The target is a DNA mismatch repair protein from Microbacteriaceae, possibly a single domain of it. Its binding site spans strands, a loop and neighboring helical segments.

Target sequence: MSRAGLALVRVHDDLWRVTRTDGEVLGYVERFEVVGGLRYRAKRYIARQGRFVAMGDFWGFESAVDCF

Starting minibinder, 94 residues: NLEERVRDLRGVIAGRLTYLIITPIEKITKSPQKILKAAEEYRKEGKKPDIGKLIKELDEDEELSEEDKEFLKKKLKEFDKLVEKLERELRRRQ

The binder uses mainly its first helix. Binder E4 and D8 meet the target loop at W59 and G60, V12 rests against target F58, S63 and D66, and Y19 lies across target strand residues R44, I46, V53 and M55. From the second helix, binder R43 hydrogen-bonds to the backbone of target M55. All structures are computed, and each mutation's effect is inferred from the predicted interface rather than measured.

The first design carries D8→N. The aspartate sits against target F58, W59 and S63, hydrogen-bonding to S63 and to the backbone of W59 and G60. The calculation disfavors the change, and the starting sequence remains the working design. No reliable binding pose emerges. Asparagine is similar in size, so the loop's backbone probably prefers a charged carboxylate whose oxygens both accept hydrogen bonds.

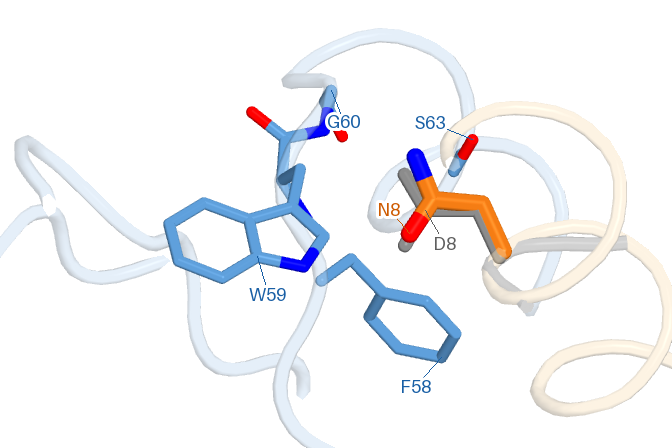
D8→N overlaid on the earlier pose, with the old side chain gray, the new one orange, and target F58, W59, G60 and S63 blue. Each close-up shows one of several predicted models, with close polar atoms joined by dashes; the text goes by what most predictions agree on, which may be fewer bonds.

Next is E4→Q/I22→Q, at opposite ends of the first helix, where E4 touches target W59 and I22 touches target V53. Predicted affinity increases greatly, and this becomes the working design. Both contacts persist. Q22 adds a hydrogen bond to target R51 and a backbone hydrogen bond to target Q49, while binder E26 gains a salt bridge with target R48. Glutamine plausibly suits this polar edge, although the contributions of the two mutations cannot be separated.

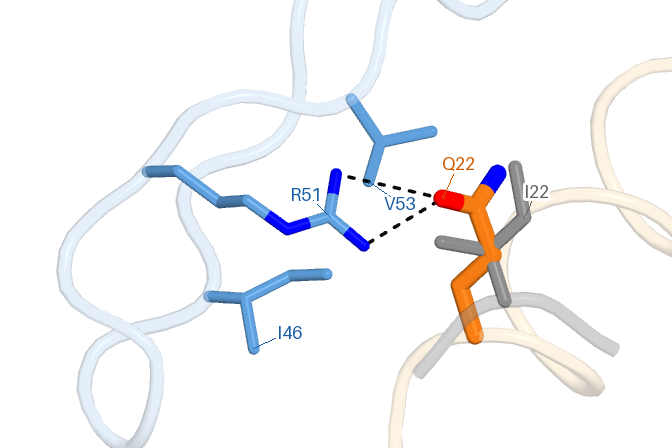
I22→Q beside target I46, R51 and V53.

V12→N/Y19→Q replaces the valine against target F58, S63 and D66 and the tyrosine over target R44, I46 and M55. The pair is strongly disfavored by the calculation, which can no longer place the binder with confidence. Polar amides probably make poor substitutes for the valine's methyl groups and the broad tyrosine ring, but either loss could dominate.

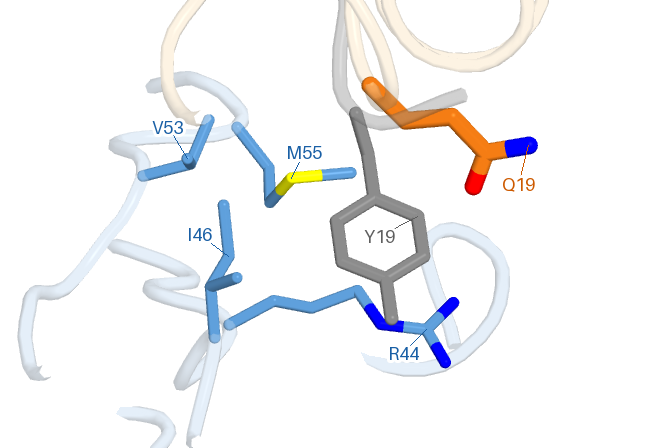
Y19→Q overlaid on the earlier pose, with target R44, I46, V53 and M55.

In R16→L/Q22→L, the outgoing arginine hydrogen-bonds to the backbone of target D66, and the glutamine engages target Q49, R51 and V53. Predicted affinity is essentially unchanged, so the working design stays. L16 leans on target C67, and L22 keeps the Q49 backbone bond and V53 contact but loses R51. New nonpolar contact may offset the missing hydrogen bonds, or those bonds may contribute little.

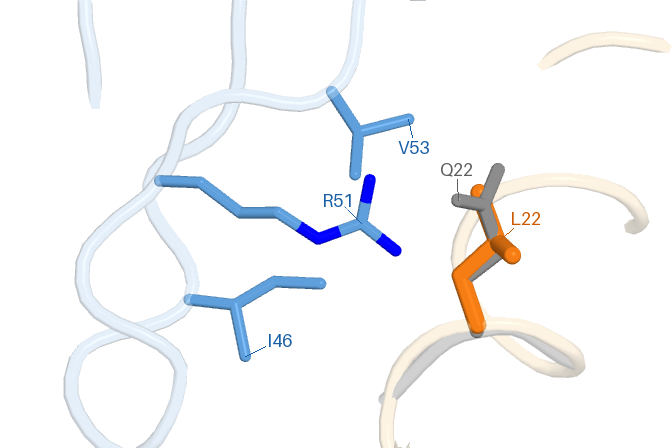
Q22→L beside target I46, R51 and V53.

D8→Y/Q22→F puts aromatic rings in place of the aspartate bonded to target W59, G60 and S63 and the glutamine bonded to target Q49 and R51. Predicted affinity decreases sharply, with no dependable pose. Tyrosine is unlikely to reproduce a compact carboxylate's hold on the loop, which agrees with D8→N, though the phenylalanine may also cost something.

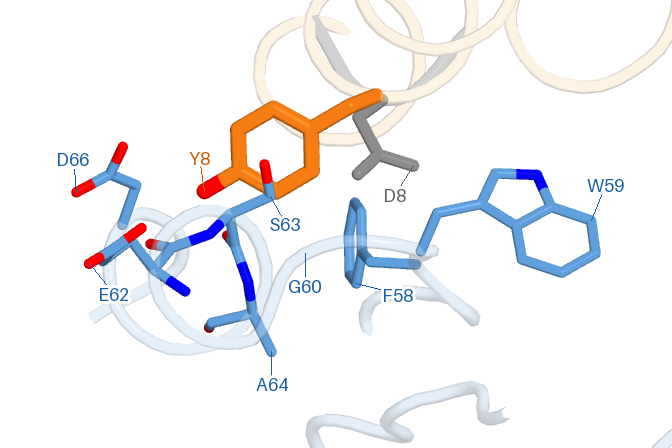
D8→Y overlaid on the earlier pose, with target residues including F58, W59, G60 and S63.

The next design, V12→L/Q22→I, lengthens the side chain facing target F58, S63 and D66 and restores isoleucine where glutamine meets target Q49, R51 and V53. The calculation strongly disfavors it and leaves the binding mode uncertain. Since the starting design forms an interface with I22, crowding by L12 is a reasonable suspicion, but the reversion may also give back some of the earlier gain.

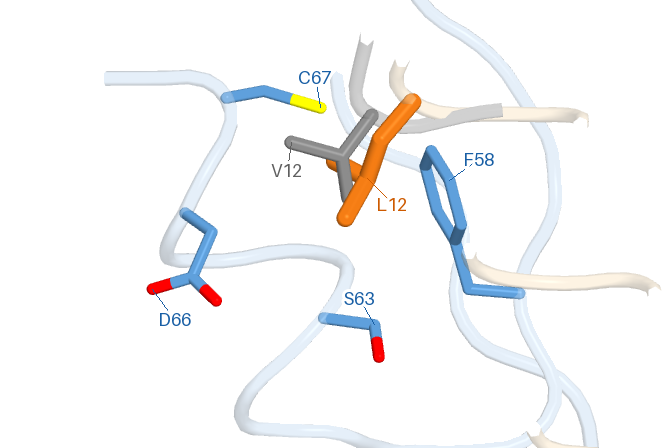
V12→L among target F58, S63, D66 and C67.

Q4→E/V12→K changes the glutamine resting on target W59 and the valine next to target F58, S63 and D66. A large decrease in predicted affinity follows, and the binder finds no convincing placement. Although target D66 offers an opposite charge, lysine may be too long and polar for the space beside F58. The reversion at position 4 could share the cost.

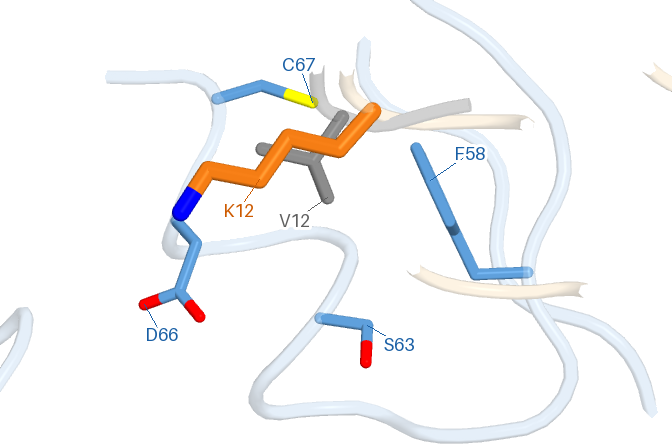
V12→K among target F58, S63, D66 and C67.

V12→R/E26→P alters the same valine along with a binder loop glutamate that touches target R48 and forms a salt bridge with it. This design is heavily disfavored, and its pose is too uncertain for contacts to be read. Arginine may overfill the valine's space, while proline removes the charge and restricts the loop's backbone.

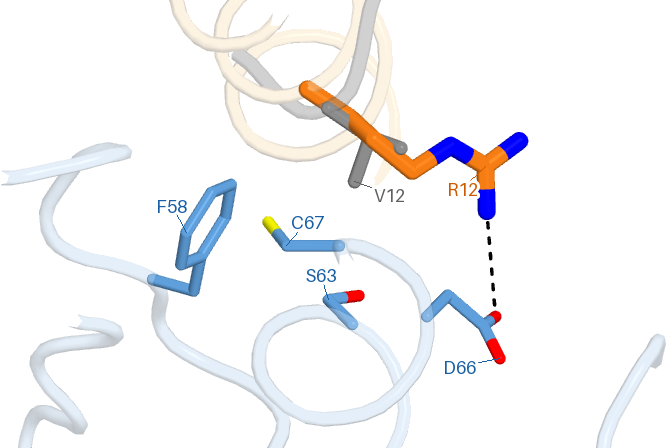
V12→R among target F58, S63, D66 and C67.

A14→Q changes a first-helix alanine that has no lasting contact with the target. Predicted affinity falls steeply. Q14 makes no stable contact either, but binder R16 loses its bond to the target D66 backbone and sits near the like charge of target R44. The binder's E26 salt bridge and R43 hydrogen bond also vanish, while binder K75 pairs with target D66. The effect seems indirect, perhaps because a larger residue disturbs the binder's own packing.

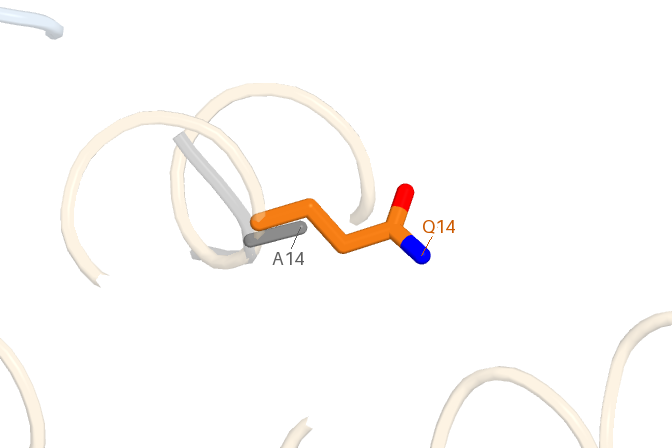
A14→Q, with no target residue near enough to draw.

R7→V replaces an arginine that only grazes target W59. The calculation favors the mutation, and it joins Q4 and Q22 in the working design. Valine brushes W59 just as lightly, so the contacts do not explain the gain. One possibility is that removing a flexible positive side chain next to binder D8 leaves that carboxylate freer to engage the target.

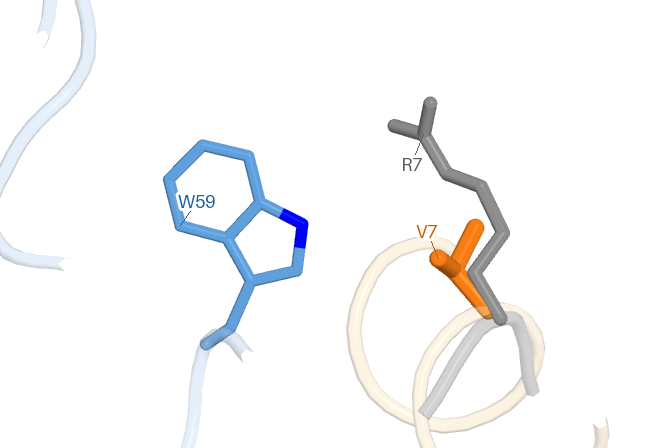
R7→V beside target W59.

V7→M/G15→M enlarges two residues that lightly touch the target, V7 at W59 and G15 at M55. Predicted affinity decreases greatly. M7 has no persistent contact, while M15 presses against target M55 and C67. The binder shifts, and its Q22 loses target Q49, R51 and V53. Glycine may be what lets the helix lie close, so added bulk there could lever the far end away.

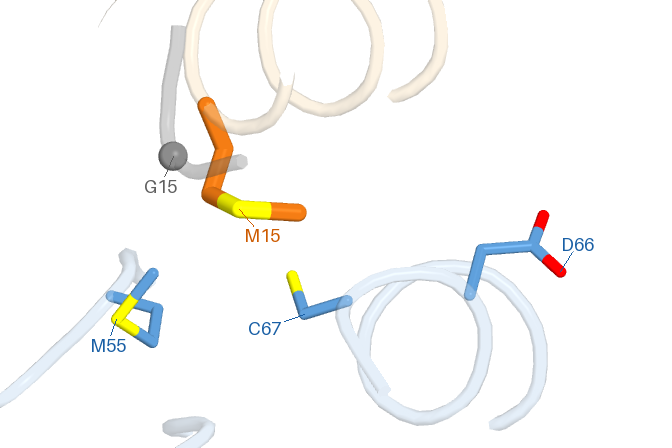
G15→M beside target M55, D66 and C67.

In R16→Y/E26→Y, the original arginine bonds to the target D66 backbone and touches C67, while the glutamate pairs with target R48 and touches Q49. The calculation strongly disfavors the two tyrosines and yields no trustworthy pose. Rigid rings may fit these positions less readily than flexible side chains, though which ring matters is unresolved.

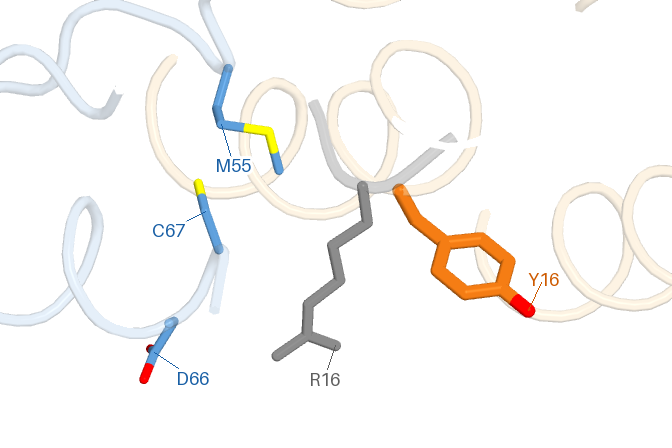
R16→Y overlaid on the earlier pose, with target M55, D66 and C67.

I28→K changes a binder loop residue with no consistent target contact. The result is a large drop in predicted affinity. Lysine also stays off the target, so the interface offers no direct explanation. The isoleucine may support the binder's fold through hydrophobic packing that a charged residue cannot supply.

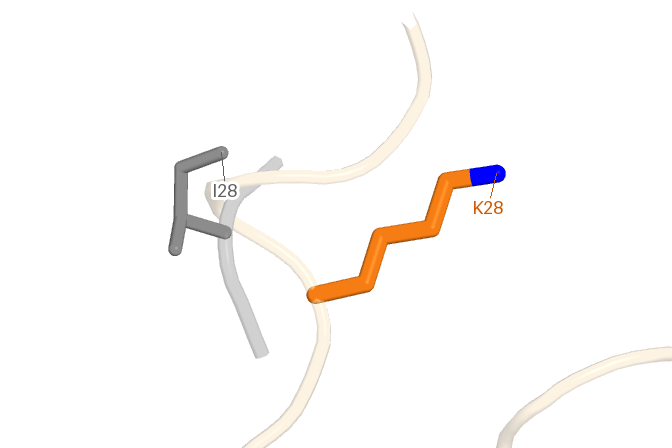
I28→K, with no target residue near enough to draw.

T18→I/Y19→W replaces a threonine that skims target V53 and A54 and the tyrosine lying on target R44, I46 and M55. Predicted affinity decreases. Both new residues keep the partners of the old ones, leaving the cause unclear. The larger indole may fit the strand surface less well, or isoleucine may be a poorer match at position 18.

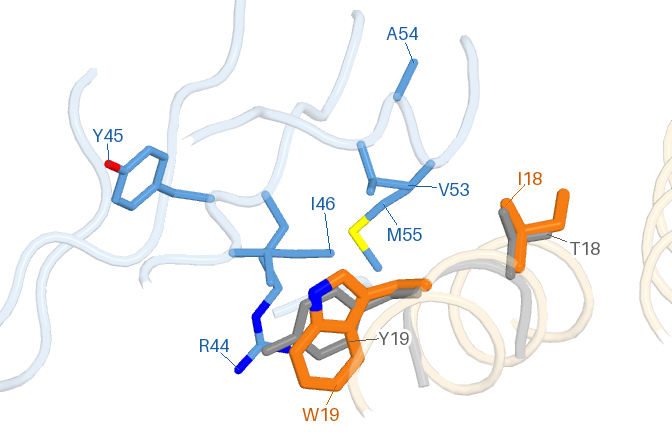
T18→I and Y19→W with target R44, Y45, I46, V53, A54 and M55.

G15→A/I25→V adds a methyl group where glycine just reaches target M55 and trims a loop isoleucine whose backbone bonds to target Q49. The combination is strongly disfavored. A15 now sits against M55, V25 loses regular contact, and the pose moves. Binder Y19 leaves target I46 and M55, and binder R16 loses its bond to target D66, which gains a salt bridge with binder K75. As with methionine, the shift suggests little room at position 15, although neither design changes the glycine alone.

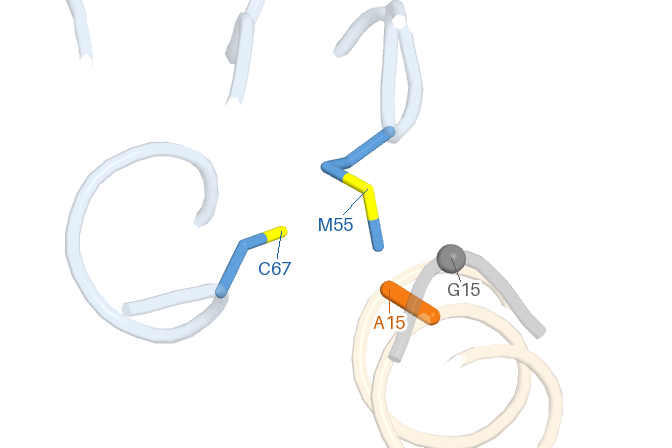
G15→A beside target M55 and C67.

V12→I/Q22→I substitutes isoleucine for the valine at target F58, S63 and D66 and for the glutamine at target Q49, R51 and V53. Predicted affinity is much lower. I12 retains the valine's partners. I22 keeps V53 and the Q49 backbone bond but not the R51 bond, and binder I25 loses its own bond to target Q49. A tighter fit at position 12, a weaker polar network around position 22, or both could be responsible.

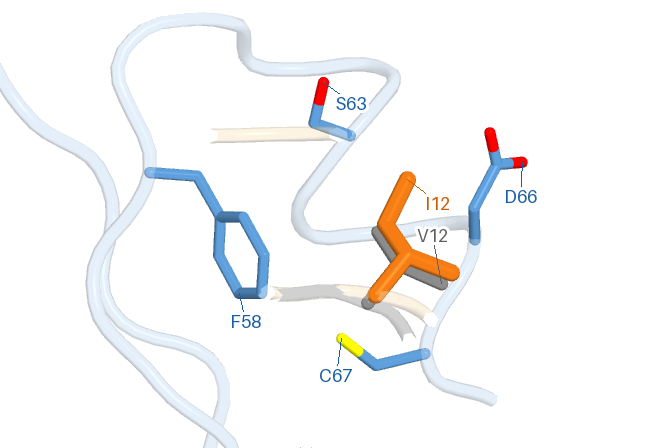
V12→I among target F58, S63, D66 and C67.

E26→K/E45→T reverses the charge of the glutamate that pairs with target R48 and touches Q49, and changes a second-helix glutamate with no sustained target contact. The calculation favors this pair, and both mutations enter the working design. K26 still touches Q49 but has no salt bridge, and T45 stays off the target. The salt bridge is evidently dispensable here. The contacts do not account for the gain, which might arise from altered charge interactions within the binder.

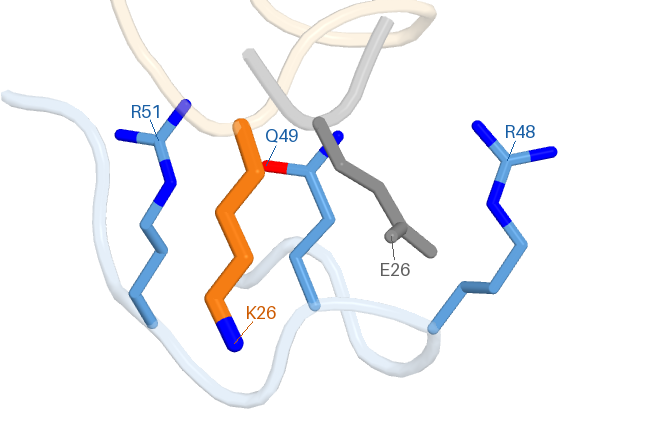
E26→K beside target R48, Q49 and R51.

N1→S changes the binder's first residue, which makes no regular contact with the target. Predicted affinity holds about level, and the mutation is not kept. Serine is likewise uninvolved, as might be expected at a chain end outside the interface.

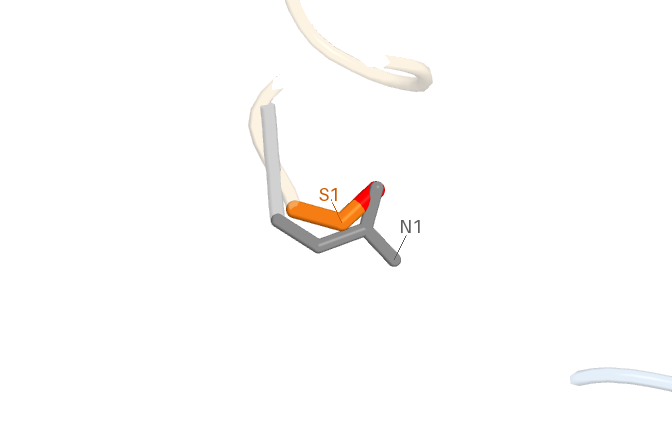
N1→S, with no target residue near enough to draw.

The best design overall carries E4→Q/R7→V/I22→Q/E26→K/E45→T. Its predicted affinity is far above that of the start, and its interface is modelled with confidence.

Final sequence: NLEQRVVDLRGVIAGRLTYLIQTPIKKITKSPQKILKAAEEYRKTGKKPDIGKLIKELDEDEELSEEDKEFLKKKLKEFDKLVEKLERELRRRQ

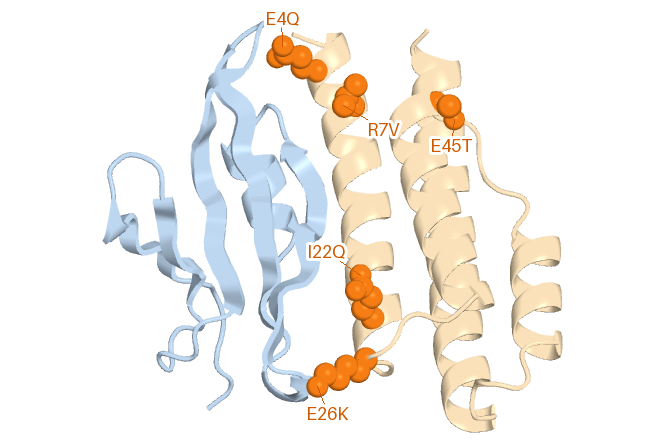
The whole final complex, with the target pale blue, the binder pale orange, and side chains that differ from the start as orange spheres.

Against this target, the predictions favor a closely seated helix. Binder position 8 wants an aspartate to hydrogen-bond with target S63 and the W59 and G60 backbone. Position 12 wants a compact valine beside target F58, position 15 a glycine opposite target M55, and position 19 a tyrosine across target R44, I46, V53 and M55. The evidence for those last three comes from paired mutations, but every design that changes one is disfavored.

At one edge, the favored binder rests Q4 on target W59, bonds R5 to target S63, and has valine rather than arginine at position 7. At the other, the backbones of binder Q22, T23 and I25 bond to target Q49, and Q22 also reaches target R51. Binder R16 and R43 add hydrogen bonds to the target backbone. Leucines are tolerated together at positions 16 and 22, and a salt bridge to target R48 is not required.

The predictions argue against replacing binder D8, adding bulk or polarity at position 12, filling position 15, or introducing aromatic pairs at 8 and 22 or at 16 and 26. They also favor keeping binder A14 and I28, which matter despite having no lasting contact with the target.